Biochemist: The target is an HMG box domain-containing protein from Caenorhabditis: MKPRHKQNFNEQNRVKPTEIVGYKNWKEKELASRKENIEMRNENEWVSIWNKELTKNERHRWMNDAKKEEKALLELLSIEKPPQDAYHLWFKEKVPEFKKKDPHLTFGDLSKMMAEVWNSMSEVKRRPFHEKLRILRIIFEEVSGLLGGEKG

The starting minibinder is: MRVEKVLERLFERLEKALGDSSKEIRKIVKKAEKEYEEKKKEAPESSEIAKVALKVLIKLVKELLPVLQ

Predicted starting complex, target first:
Amino acid sequence: MKPRHKQNFNEQNRVKPTEIVGYKNWKEKELASRKENIEMRNENEWVSIWNKELTKNERHRWMNDAKKEEKALLELLSIEKPPQDAYHLWFKEKVPEFKKKDPHLTFGDLSKMMAEVWNSMSEVKRRPFHEKLRILRIIFEEVSGLLGGEKG
Amino acid sequence: MRVEKVLERLFERLEKALGDSSKEIRKIVKKAEKEYEEKKKEAPESSEIAKVALKVLIKLVKELLPVLQ
């Protein structure tokens, strides 16, 4: 593949990243249509159709969809690793409540007290946090696998 | 498509993992599953199905995290 034949849409200058992705998504959809002679088009023909035959509104629709996809992917990248166990999930959820009751305790003393409370809790009271943690781990595993595999 | 397989596997795993104490979580998951199936039927092509799957996945995660944490 020669670089000059790849002098394409994004190399022609002031094209924003979302327009580049929008163009590629549109072209892929056109190629999937399998219309007559569509596979015979060179890149200059594709760029010409995008610029001259699509309306401004059609191009903007593809570009806006590309922007939404990028934003959605970035939001997935921000997902936090789950707490180590159900105790730590419960601790994170409840620490504000315990701080409010005893605002003068050091974090170490507060943590020790909360550990004693957790250890004294019944299984019925602990179970929801084990269930929540199981669900969090499933979400993190699937999302992490997607991002790692898709990028790889 | 990879993202649609991830979402479908996520629905299956969540359905198996949900307990009796998780009614709000179950509602969120069922709503997302219904939306995915409806929009998947409306998608004319496999590339559009992947986009639907990504959108549903993000919405599902954003709705679940506040309830789980």

How does it sit?

Structural biologist: Binder residues V6, L10 and L14 in helix 1, with V61, L64 and L68 in helix 3, cover a largely hydrophobic target stripe that includes I135, I138, I139 and L146. Helix 3 also meets target A72 and L76. Binder R9 and R13 form salt bridges with target E142, and K62 with target E75. All structures and outcomes here are computed, not measured.

Biochemist: What do E to R at position 48 and L to E at position 54 do?

Structural biologist: They are predicted to be neutral. Binder E48 only grazes target K29, and arginine finds no steady partner. E54 puts a negative charge near target E69, apparently tolerated where leucine made little contact.

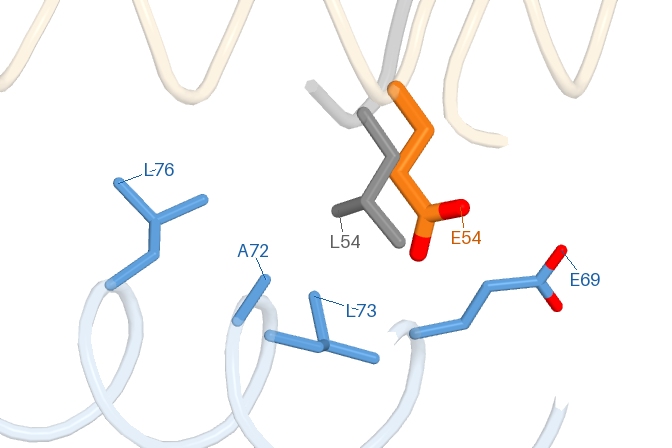
L to E at position 54 near target E69, A72, L73 and L76, with old side chains gray, new ones orange and target residues blue. These views use one predicted model apiece and draw its polar contacts as dashes; the text counts only contacts that most of the models share.

Biochemist: And G to R at position 19 with L to W at position 57?

Structural biologist: Predicted affinity decreases sharply. Loop residue 19 loses a faint touch with target E131, while tryptophan reaches target L76, E142 and V143, far more than leucine did. These contacts don't explain the drop, though bulk or lost loop flexibility might.

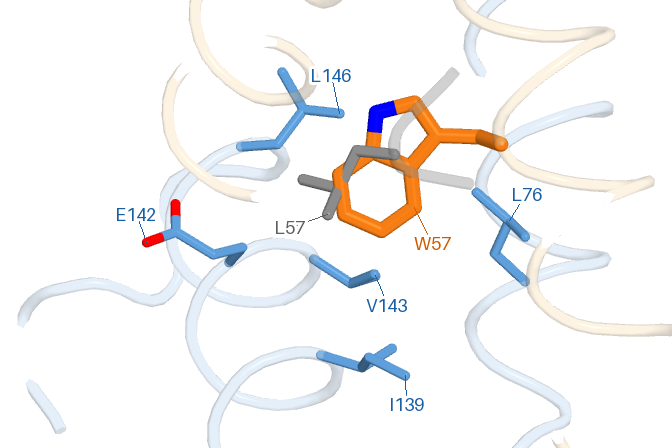
L to W at position 57, with target L76, E142 and V143.

Biochemist: What about S to V at position 22 and L to G at position 64?

Structural biologist: This mutant is predicted to impair binding severely, and its placement is uncertain. Valine cannot make serine's hydrogen bond to target E131. Glycine removes the side chain lying against target I139 and tends to destabilize helices. Either could matter.

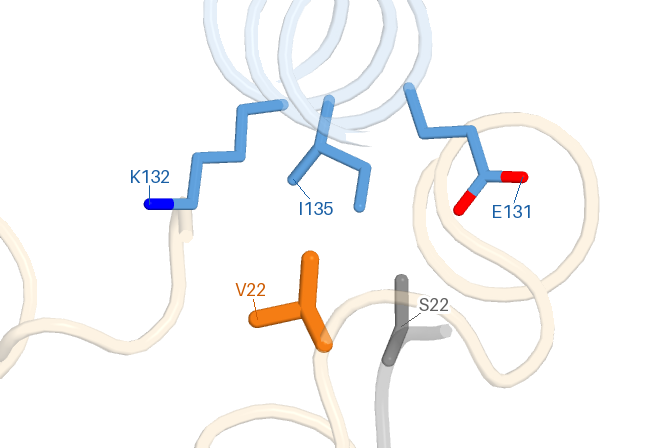
S to V at position 22, overlaid on the earlier pose near target E131.

Biochemist: R to S at position 2, plus V to F at position 3?

Structural biologist: Predicted affinity holds steady. Serine gives up arginine's contact with target L146, while phenylalanine keeps valine's, suggesting a forgiving tip to helix 1.

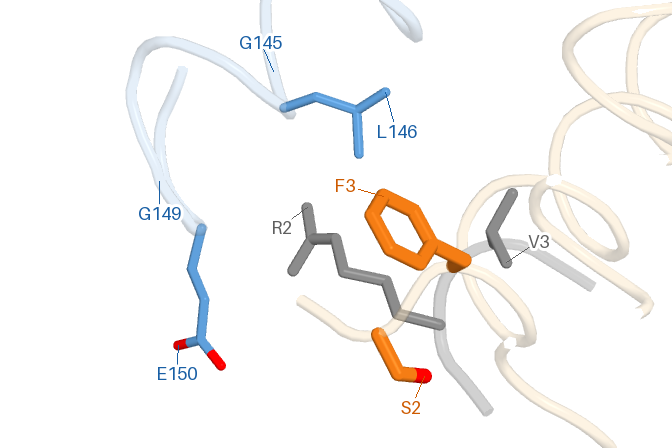
R to S at position 2 and V to F at position 3, near target L146.

Biochemist: How about L to P at position 14 and L to I at position 64?

Structural biologist: They are predicted to be highly deleterious, and no reliable pose emerges. Binder L14 rested on target I135 and I138, and proline probably disrupts its helix. Isoleucine's branching might also fit poorly against target I139.

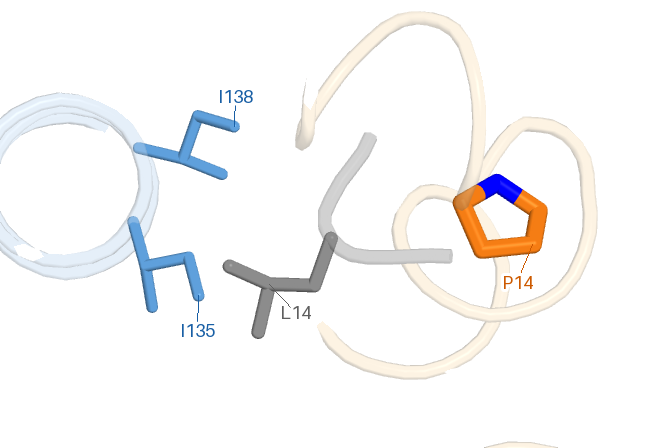
L to P at position 14, with target I135 and I138.

Biochemist: Take R to Q at position 2 with E to L at position 45.

Structural biologist: The pair is predicted to be harmless. Glutamine still touches target L146 and hydrogen-bonds to the backbone of target G145. Leucine brings a previously unengaged loop position against target E28 and K29, yet the extra contacts yield no clear gain.

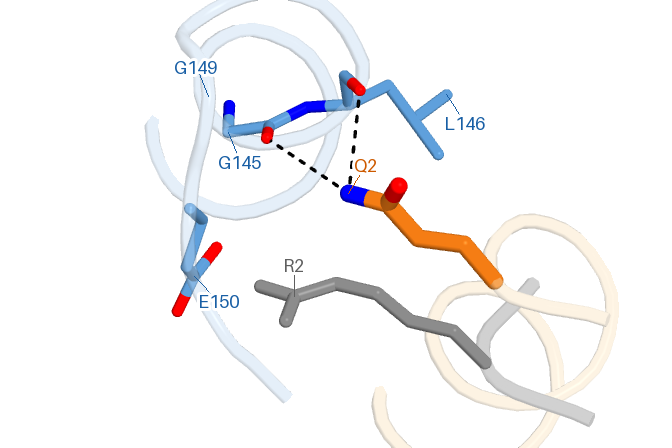
R to Q at position 2, beside target G145 and L146.

Biochemist: What follows from L to K at position 10 and K to L at position 62?

Structural biologist: Predicted affinity falls steeply, and the binder cannot be placed with confidence. Binder L10 nestled against target I138, I139 and E142, where burying a charge is probably costly. Leucine at 62 also cannot keep the salt bridge to target E75.

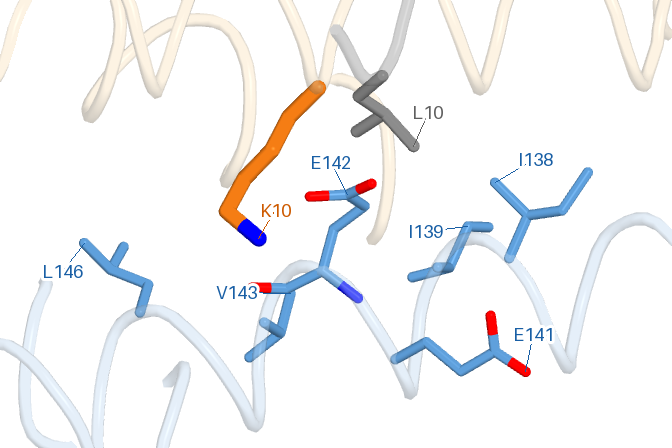
L to K at position 10, overlaid on the earlier pose near target I138, I139 and E142.

Biochemist: And P to E at position 44 with E to T at position 45?

Structural biologist: These are predicted to improve binding, making this the best design so far. Neither loop position had a steady partner. Now E44 forms a salt bridge with target K29, T45 lies against target E28 and K29, and binder S46 and S47 hydrogen-bond to E28. Moving the acid along may suit this oppositely charged pair, though neither replacement is isolated.

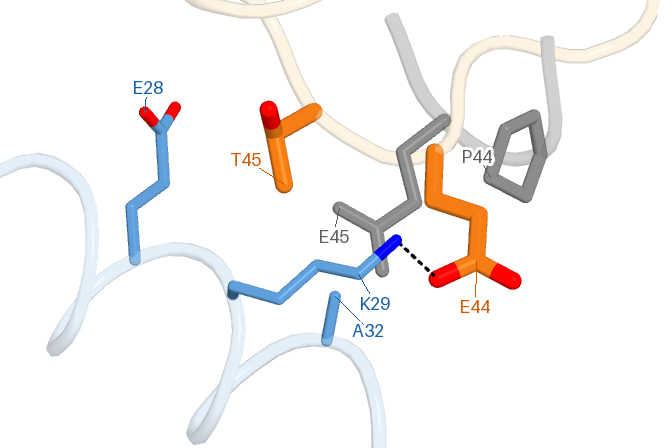
P to E at position 44 and E to T at position 45, with target E28 and K29.

Biochemist: From that design, V to N at position 61 and L to F at position 68?

Structural biologist: Predicted affinity decreases. Residue 61 moves from target L76 to I79, and residue 68 leaves target K132, I135 and L136 for K92 and P96. Binder Q69 loses target L136 too. A polar group or a bulky ring on this hydrophobic face may dislodge helix 3.

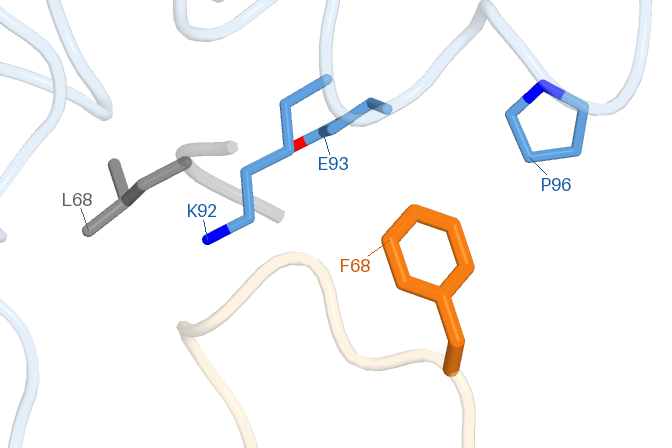
L to F at position 68, with the old binder overlaid on the new pose near target K92 and P96.

Biochemist: R to M at position 9 and L to E at position 18?

Structural biologist: Together they are predicted to be neutral. Methionine still lies against target E142 without arginine's salt bridge, which therefore seems dispensable. Residue 18 leaves target I135, but binder A17 takes up contact there.

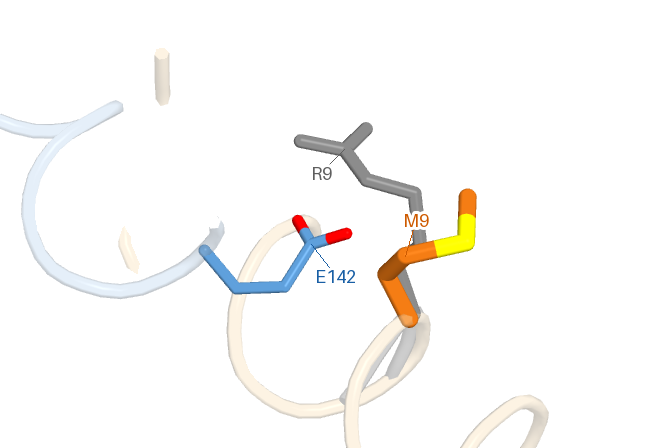
R to M at position 9, beside target E142.

Biochemist: What of S to N at position 47 and L to M at position 68?

Structural biologist: That mutant is predicted to be harmful. Asparagine keeps the backbone hydrogen bond to target E28 but trades the side-chain one for a bond to target N25. Methionine retains leucine's partners, while binder Q69 slips off target L136. Either change could contribute.

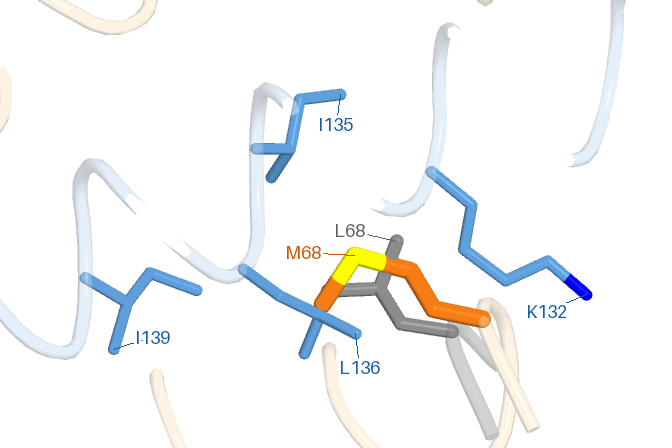
L to M at position 68, with target K132, I135 and L136.

Biochemist: And K to R at position 51 with I to L at position 58?

Structural biologist: Predicted affinity increases, and this becomes the best design so far. Residue 51 switches its salt bridge from target D65 to E69, which it already touched. Leucine keeps target A72 and L76 and adds E75, while binder L65 reaches target I79. Helix 3 may sit more snugly, with the credit undivided between the replacements.

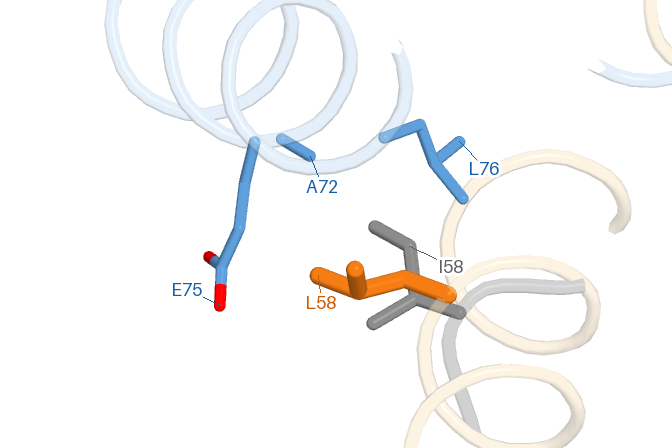
I to L at position 58, with target A72, E75 and L76.

Biochemist: Building on that, R to H at position 9 and S to H at position 47?

Structural biologist: They are predicted to be harmless. H9 keeps only a faint contact with target E142. H47 exchanges hydrogen bonds to target E28 for ones to N25 and E69, so this polar patch seems to offer alternative partners.

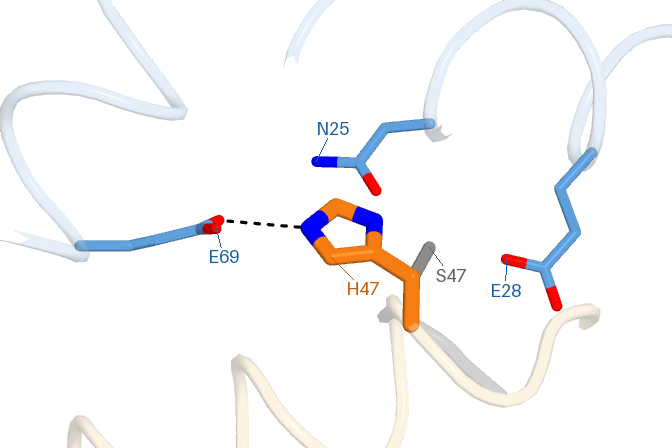
S to H at position 47, with target N25, E28 and E69.

Biochemist: R to K at position 13, with S to Q at position 21?

Structural biologist: Predicted affinity barely moves. Lysine loses the salt bridge to target E141 but preserves the one to E142 and the contact with I138, apparently enough. Residue 21 only brushes target E131 either way.

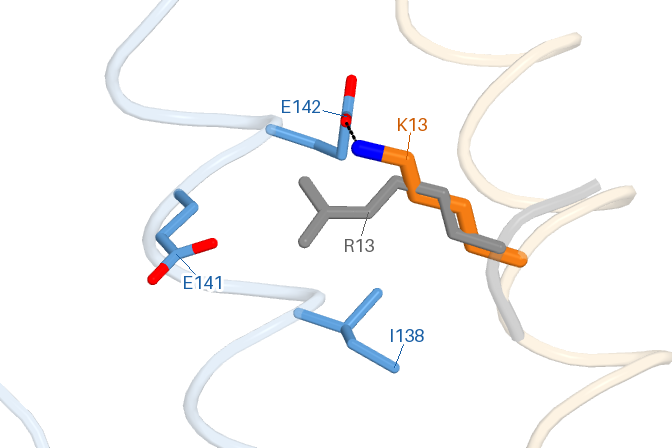
R to K at position 13, with target I138, E141 and E142.

Biochemist: Suppose S to H at position 21 and R to H at position 51.

Structural biologist: That is predicted to be neutral. H21 gains a hydrogen bond to target E131, and H51 replaces the salt bridge to target E69 with a hydrogen bond. A full positive charge may be unnecessary there, unless the changes offset each other.

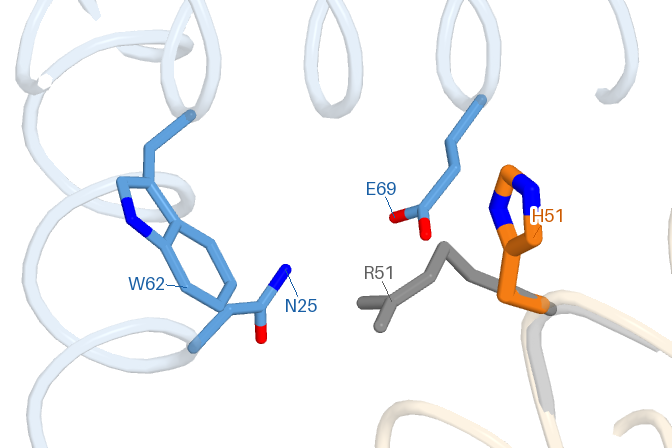
R to H at position 51, with target N25, W62 and E69.

Biochemist: What about L to F at position 58 and L to M at position 68?

Structural biologist: They are predicted to impair binding. Both keep their target partners, but binder E48 loses target K29, and binder Q69 again loses target L136. Methionine at 68 recurs in mutants with lower predicted affinity, making it suspect, though it never appears alone.

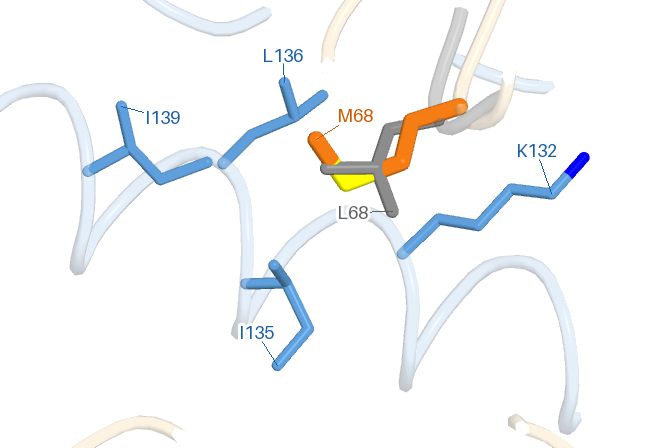
L to M at position 68, beside target K132, I135, L136 and I139.

Biochemist: And E to Q at position 44 with L to M at position 54?

Structural biologist: Predicted affinity is essentially unchanged. Glutamine holds target K29 through a hydrogen bond, so a polar partner may suffice. Residue 54 keeps target A72 and swaps E69 for L73.

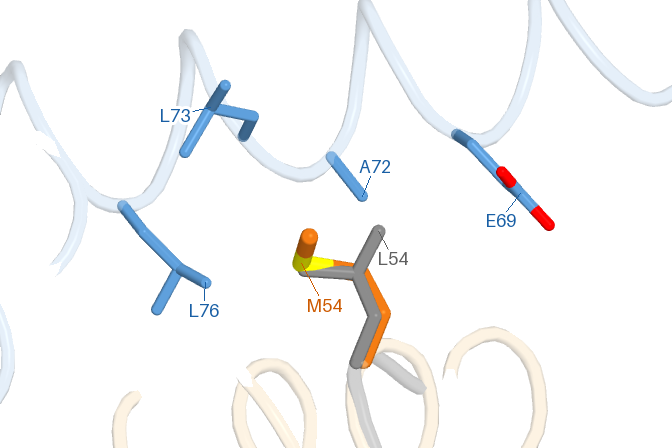
L to M at position 54, with target E69, A72 and L73.

Biochemist: Which design is best overall?

Structural biologist: The one carrying P to E at position 44, E to T at position 45, K to R at position 51 and I to L at position 58. Its modelled interface is confident, and its predicted affinity is far above the starting design's: MRVEKVLERLFERLEKALGDSSKEIRKIVKKAEKEYEEKKKEAETSSEIARVALKVLLKLVKELLPVLQ

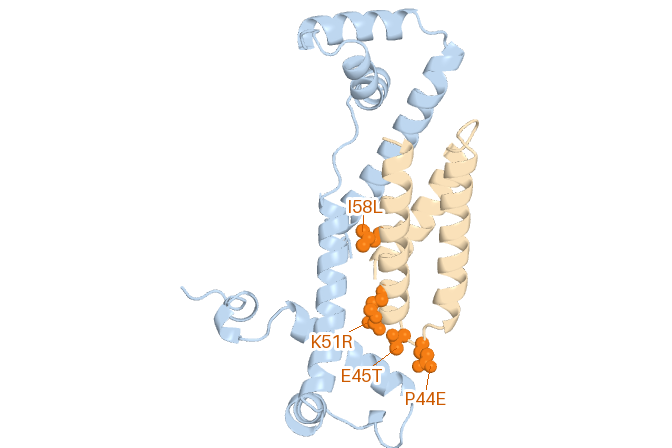
The final complex, with the target pale blue, the binder pale orange and side chains differing from the start as orange spheres.

Biochemist: So what does this target want?

Structural biologist: The predictions favor aliphatic side chains at binder positions 10, 58, 61, 64 and 68, covering target A72, L76, I135, L136, I138 and I139, with leucine retained at 14. Around them, they favor polar residues at 44 to 47 facing target E28 and K29, a hydrogen-bond donor at 51 for target E69, and basic residues at 13 and 62 for target E142 and E75. Binder positions 2, 3, 9, 21 and 54 look tolerant.

They disfavor proline or glycine in the contacting helices, charged or polar groups in the hydrophobic center, aromatic bulk at 57 or 58, and replacing L68. Because replacements come in pairs, each single-position preference remains an inference.